# A nanobody against a response regulator domain

How does a binder grip a surface where nonpolar groups lie among charged ones? This site, on a response regulatory domain-containing protein, mixes leucine, isoleucine and glycine with acidic and basic side chains. Burying the nonpolar groups can pay, but burying a polar one without a partner has a cost.

Target sequence: MNGVARLEHARIVLIEDDLESRESLRMLLEEEGAEVVAVADAEEGAETVIRELPDAVICDIDLPMMDGFYLIQRLRDHEIRGNLTPSIAIALTGHDGDEYRLRSIGEGFQHFMTKPAHPDVLVTLIQQSLSSRQLS

Starting nanobody: QVQLQESGGGLVQAGGSLRLSCAASGSSISNLPAGWYRQAPGKQREFVAISLLELTAYAGSVKGRFTISRDNAKNTVYLQMNSLEPEDTAVYYCNVLLDGVFYWGQGTQVTVSA

Predicted structure:
């Protein structure tokens, strides 16, 4: 027990199709105290975020079959229809183009990060985003 | 802290054009992401176009037909819609992202007749 976990009590859904990346990110987040549900595809991911109503969604938007835009569209529609507090949504992608980042914002993500995400940067972004959400 | 008002909608025949305007007040939007969305009856709201500074992005279904632009002096974002099709019929909304919060207008109706 060496310090305060930066994501203590945060409920996070992680969507990432690559097994190694998914396990690495899950372990990183869990080491910081988060409660993580990790899934591999956008359809299961959309169902999971709607069922769990997490504090934050970390979504690889380059998923097979249906991309993460499918997921975020369903989540935002559900939140609007239910008058729910929007989850914090962070897009992860191997693409680093400014136009792709802009498209991600247009689809409903508040934040965008290129892979490979630096662990400290990702955890800090989640922590800061959750803190701002609660103050609102 | 920003209010948005869309205008320019109306009835137009297929193949026609319309230009929508989104006027902002309360805050400057020149450095903010600003976008257009549409919602047809019984469907989800869908992304149409977004602009930030010199960058733009479009939904695949409107690329090549629609153009987003800005007039920063008027604090206004535009959507030029050409080659309109009946499938473009919807209420069109604009938004901006300010300090992590999306702000929306109330929408303007576009109806494209065959």
């Amino acid at each position: 027990m060496n310090g305060v976990a930066r994501l203590e009590h945060a409920r996070i859904v992680l969507i990432e199709d690559d097994l190694e990346s998914r396990e690495s990110l899950r372990m990183l987040l869990e080491e910081e105290g988060a409660e993580v549900v990790a899934v591999a595809d956008a359809e299961e991911g959309a169902e999971t975020v709607i069922r769990e109503l997490p504090d934050a969604v970390i979504c690889d938007i380059d998923l097979p079959m249906m991309d993460g835009f499918y997921l975020i569209q369903r989540l935002r529609d559900h939140e609007i229809r239910g008058n729910l507090t929007p989850s914090i949504a962070i897009a992860l992608t191997g693409h680093d183009g400014d136009e792709y980042r802009l498209r991600s914002i247009g689809e409903g993500f508040q934040h965008f990060m290129t892979k490979p995400a630096h662990p400290d940067v990702l955890v800090t972004l989640i922590q800061q985003s959750l803190s701002s959400r609660q103050l609102s | 802290q920003v209010q948005l008002q869309e205008s320019g909608g109306g009835l137009v025949q297929a193949g026609g054009s319309l230009r929508l305007s989104c006027a902002a007040s309360g805050s400057s939007i020149s450095n903010l992401p600003a976008g257009w969305y549409r919602q047809a009856p019984g469907k989800q709201r869908e992304f149409v176009a977004i602009s930030l500074l010199e960058l733009t992005a479009y939904a695949g279904s409107v690329k090549g037909r629609f153009t987003i632009s800005r007039d920063n002096a008027k604090n206004t974002v535009y959507l030029q819609m050409n080659s309109l099709e009946p499938e473009d019929t919807a209420v069109y909304y604009c938004n901006v992202l300010l300090d992590g919060v999306f702000y929306w207008g109330q929408g303007t109706q576009v109806t494209v007749s065959a």

All structures here are computed, as is every verdict on whether binding rises, falls or holds. Numbering runs sequentially along each chain, without an antibody scheme. Every change is to the nanobody, and each design is built on and compared with the baseline, the best design so far.

## CDR2 and the target helix

In CDR2, I50 rests on target L102 and I105, while S51 grazes L102. Which way does predicted binding move with I50L+S51P?

Sharply downward, and no reliable pose emerges. Leucine shifts a branch point, and proline restricts the backbone and removes an amide hydrogen. Either could disturb the fit.

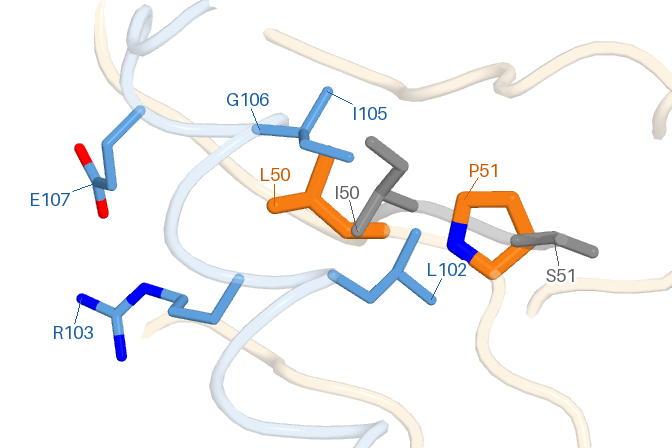
I50L+S51P near target L102, I105 and G106, with old side chains in gray, new ones in orange and target residues in blue. Dashes in these pictures mark polar contacts in a single prediction; the text follows the consensus of the predictions, so the two can differ.

Binder L53 has no lasting target contact, and L55 lies against target D98. How does L53G+L55V affect the computed favourability of binding?

It goes up, and this becomes the baseline. G53 still makes no steady contact, while V55 touches both target D98 and L102. Compact valine may fit better, or glycine may relax the loop; the pair cannot be separated.

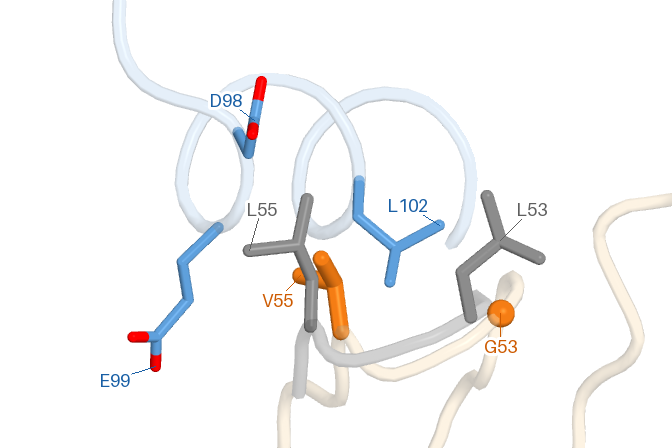
L53G+L55V beside target D98, E99 and L102.

## The CDR3 and CDR2 contact patches

F102, in CDR3, sits against target I105, G108 and Q110. Would F102Y make a stronger or weaker binder in the model?

Much weaker. Y102 hydrogen-bonds to the backbone of target I105, but the ring's packing disappears, and binder L97 loses target Q110. Accommodating the hydroxyl probably costs more than the bond returns.

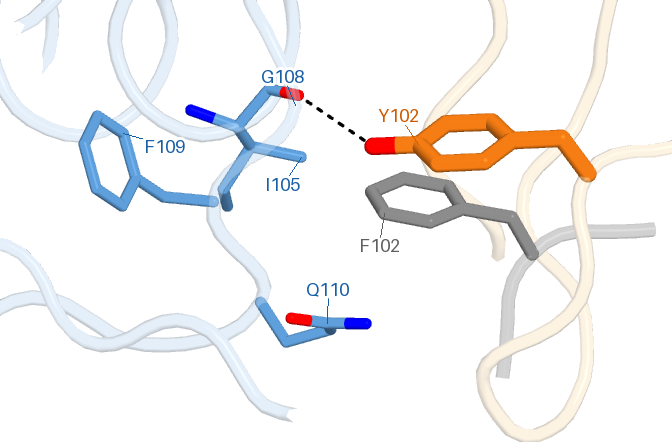
F102Y with target I105, G108, F109 and Q110.

A57, in CDR2, rests its methyl group on target R103. Is A57Q predicted to hurt the interaction?

Yes, badly, and the model cannot place the binder reliably. Glutamine can hydrogen-bond to arginine, but there may be too little room for it here.

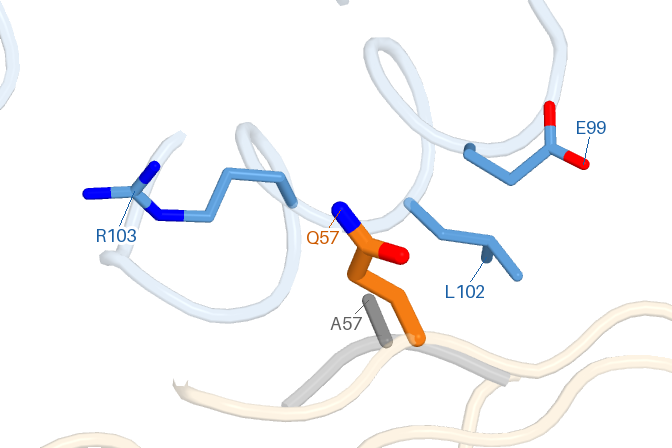
A57Q near target E99, L102 and R103.

Binder L52 and V55 both touch target L102, and V55 also meets D98. Where does L52W+V55S take predicted binding?

Far downward. W52 reaches target R101, L102 and I105, and S55 hydrogen-bonds to D98 while keeping L102. However, binder I50 loses target G106, and binder A57 loses target R103. The new contacts may come at the price of shifting the whole loop.

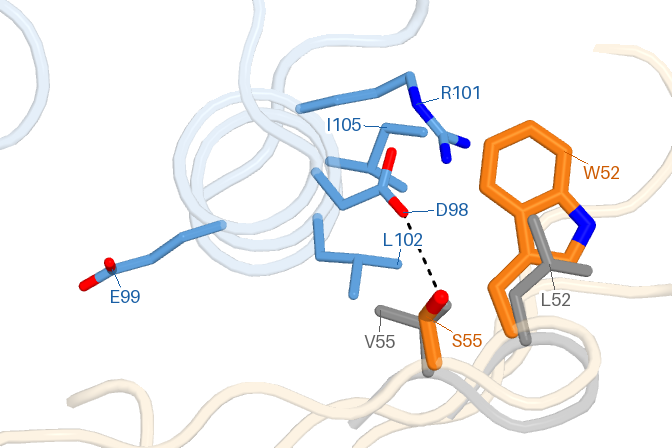
L52W+V55S among target D98, R101, L102 and I105.

T56 in CDR2 only brushes target E99 and L102, as G100 in CDR3 brushes target Q110. What does T56I+G100R do to computed favourability?

It drops steeply. I56 stays peripheral and R100 finds no steady partner. Binder Q44 gains target R74, but binder P33 and I50 both lose target I105, and I50 also loses G106. This suggests the nanobody has shifted, though either change could be responsible.

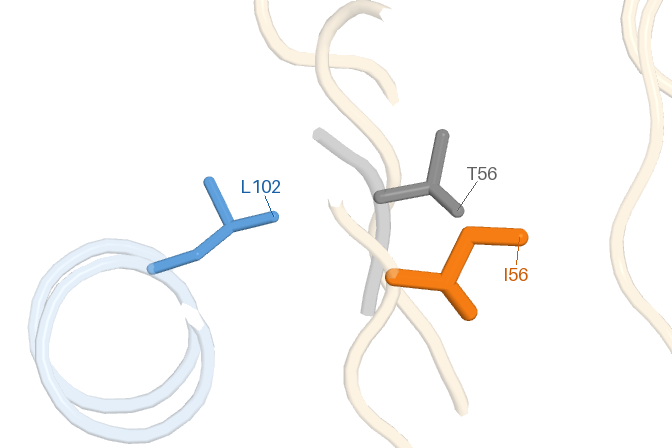
T56I near target L102.

In the baseline, binder I50 covers target L102, I105 and G106, with S51 just reaching L102. Is I50F+S51D expected to bind more strongly or more weakly?

Far more weakly, with no dependable pose. The ring may crowd the helix, and aspartate may be poorly placed beside a nonpolar patch.

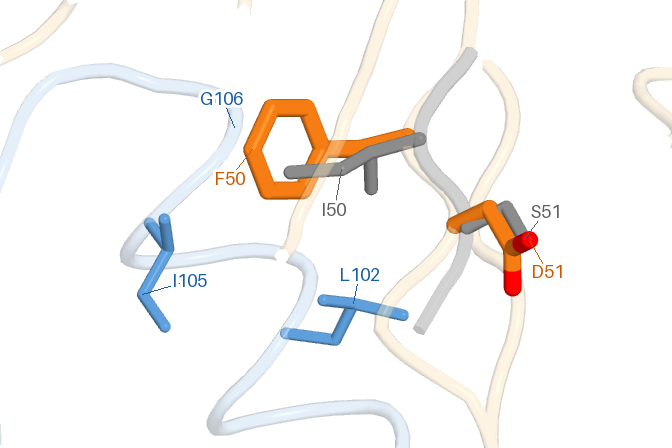
I50F+S51D by target L102, I105 and G106.

Binder T56 skims target E99 and L102, while F102 lies on target I105, G108 and Q110. Does the model expect T56F+F102V to harm binding?

Yes, severely, and the pose becomes uncertain. Valine plausibly cannot cover the surface that the ring covers, though the added bulk at 56 may also contribute.

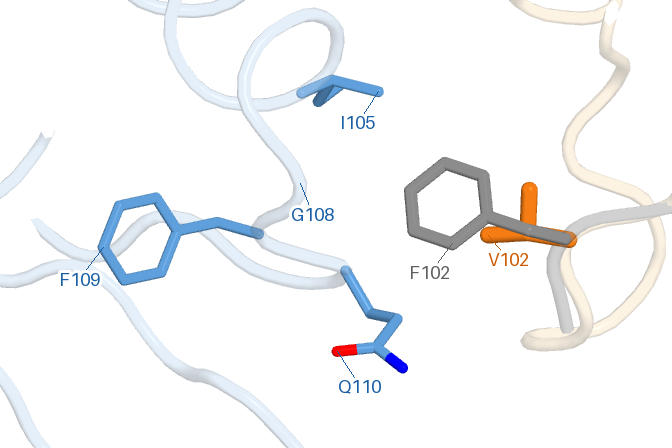
F102V beside target I105, G108, F109 and Q110.

Binder V55 meets target D98 and L102, and F102 again starts on target I105, G108 and Q110. In which direction does V55Y+F102H move predicted binding?

Well downward, without a trustworthy pose. Tyrosine may be too large at 55, or histidine too polar to replace phenylalanine.

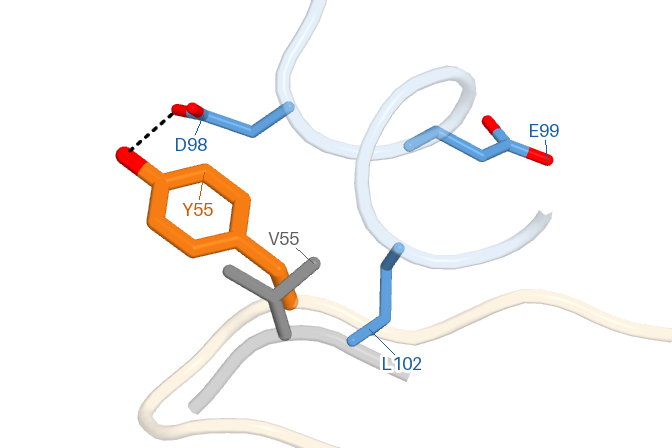
V55Y near target D98, E99 and L102.

## The rim and centre of the interface

D99, in CDR3, makes only glancing contact with target S132. How does computed favourability respond to D99E?

It is essentially unaffected, and the baseline keeps D99. E99 has no steady target contact, so the same charge on a longer arm probably just faces solvent.

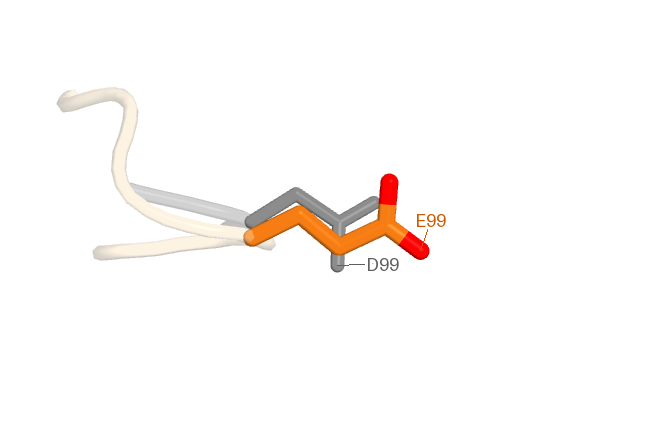
D99E, with no target residue close enough to draw.

Binder T56 lightly touches target E99 and L102, and G100 lightly touches target Q110. Would the model call T56V+G100L stronger or weaker?

Much weaker, and it finds no convincing pose. Both changes add nonpolar surface. Leucine may suit the polar surroundings of target Q110 poorly, but this pair does not isolate it.

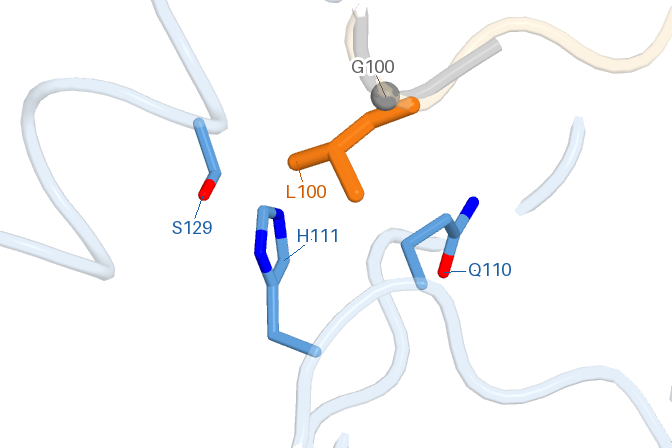
G100L near target Q110, H111 and S129.

L97, in CDR3, leans on target Q110. Is L97V likely to damage the modelled interaction?

Yes, greatly. V97 loses that contact and merely grazes target I105. Valine is one carbon shorter and apparently lacks the reach.

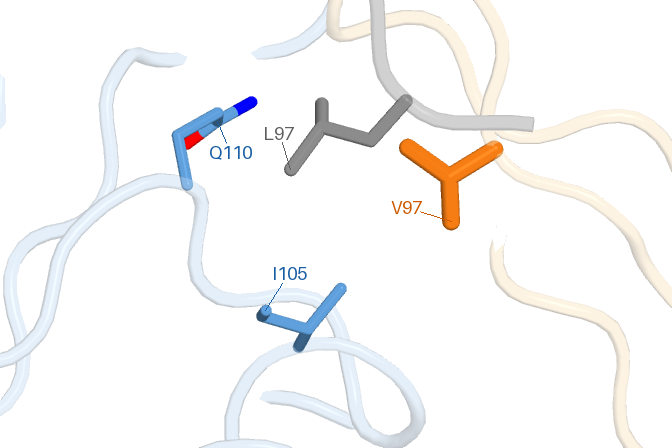
L97V with target I105 and Q110.

Binder I50 spans target L102, I105 and G106, and L52 also presses on L102. Which way does predicted binding go with I50F+L52I?

Steeply downward, with no settled pose. This design shares I50F with an earlier one, which casts suspicion on the ring, although isoleucine's branching at 52 could matter too.

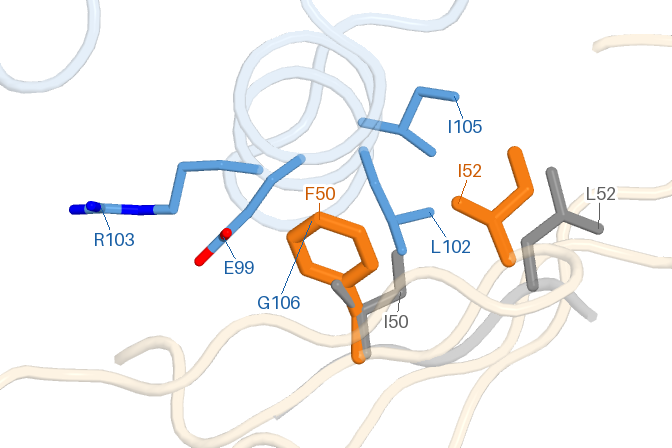
I50F+L52I near target L102, R103, I105 and G106.

Binder G100 has no side chain and scarcely meets target Q110. How does G100D alter the computed favourability of binding?

It rises greatly, and G100D joins the baseline. D100 nestles against target I88, Q110 and H111, hydrogen-bonds to H111 and makes a backbone hydrogen bond with Q110. A short carboxylate seems to have the reach and polarity to anchor CDR3 here.

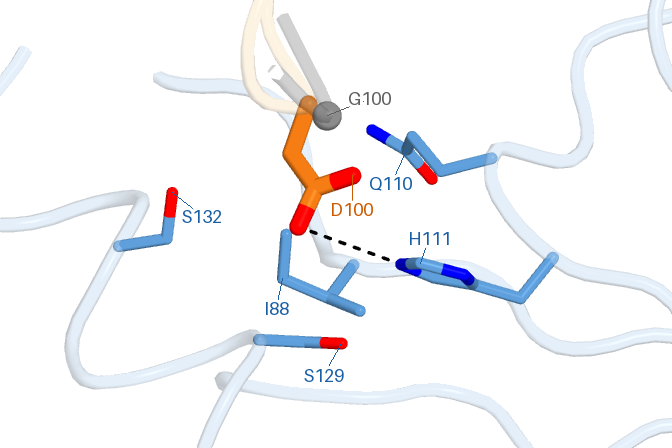
G100D among target I88, Q110 and H111.

## Side chains beside the helix and its adjoining loop

Binder A57 still sits against target R103. Does A57Y give a stronger or weaker predicted binder?

A far weaker one, whose placement is unreliable. Tyrosine can stack on arginine, but taken with the glutamine result, this suggests a gap that admits only a small side chain.

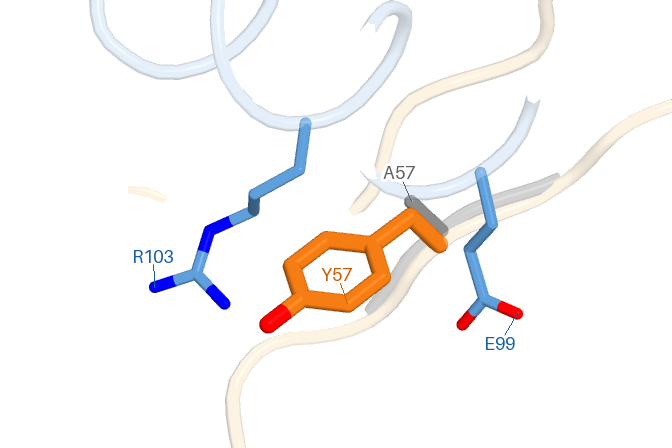
A57Y near target E99 and R103.

Binder F102 now rests on target G108 and Q110. Is F102Q expected to hurt binding?

Yes, heavily. Q102 holds no steady contact. Binder P33, R45 and F47 lose target I105, I80 and R103, respectively. Binder Q44 gains a hydrogen bond to target D77, and binder A57 gains target L102, but these do not compensate. The phenyl ring probably helps seat the whole nanobody.

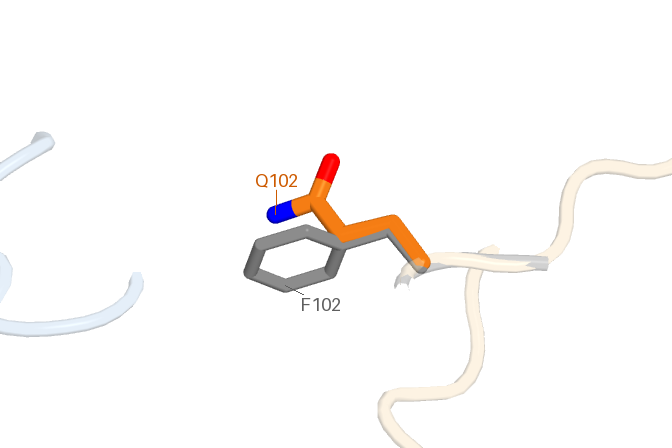
F102Q, with no target residue near enough to show.

Binder I50 remains on target L102, I105 and G106. Where does I50F alone send predicted binding?

Far downward, again without a credible pose. The ring is therefore enough to cause a loss on this baseline, probably by crowding the helix. The effects of its earlier partners, S51D and L52I, remain unknown.

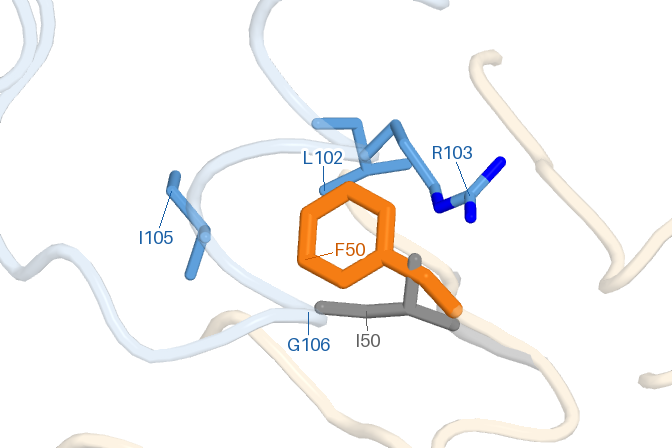
I50F beside target L102, R103, I105 and G106.

Binder T56 still just grazes target E99 and L102. What happens to computed favourability with T56K?

It stays about level, and the baseline keeps T56. K56 is equally peripheral and shows no salt bridge to target E99. This tolerance hints that the earlier losses involving 56 came from the partner changes, though lysine cannot stand in for nonpolar residues.

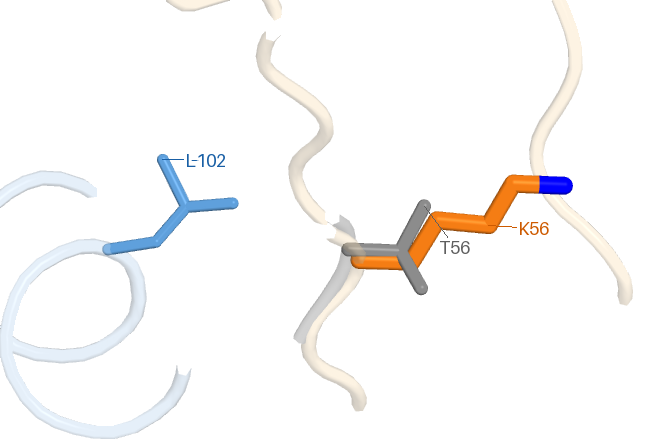
T56K near target L102.

## What this target wants

The best design carries L53G+L55V+G100D. It has a confidently modelled interface and is predicted to bind far better than the starting nanobody.

Final sequence: QVQLQESGGGLVQAGGSLRLSCAASGSSISNLPAGWYRQAPGKQREFVAISLGEVTAYAGSVKGRFTISRDNAKNTVYLQMNSLEPEDTAVYYCNVLLDDVFYWGQGTQVTVSA

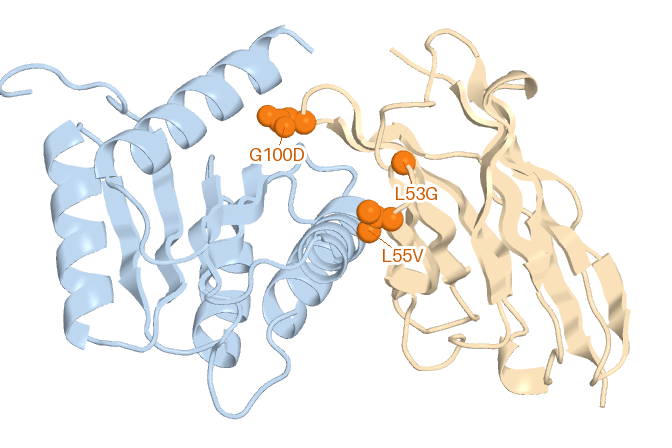
The final complex, with the target in pale blue, the binder in pale orange and side chains that differ from the start as orange spheres.

Against target L102, I105 and G106, the predictions favor a close aliphatic fit from binder I50, L52 and V55, with a small A57 against target R103. Valine at 55 is supported only in combination with glycine at 53.

In CDR3, they favor leucine's reach at 97 and an unsubstituted phenyl ring at 102, lying on target G108 and Q110. The clearest gain comes from aspartate at 100, which hydrogen-bonds with target Q110 and H111. Binder positions 56 and 99 tolerate lysine and glutamate, respectively, without benefit.

Several further contacts are never varied, so their preferences are untested. Binder P33 touches target I105, Y37 hydrogen-bonds to the backbone of target G106, and F47 covers target R103, G106 and E107. Binder Q44 and R45 meet target D77 and I80.

The predictions argue against extra bulk at 50 or 57, a shorter side chain at 97 and polar replacements at 102. They favor new hydrogen bonds where the existing packing survives, and disfavor designs that trade that packing away.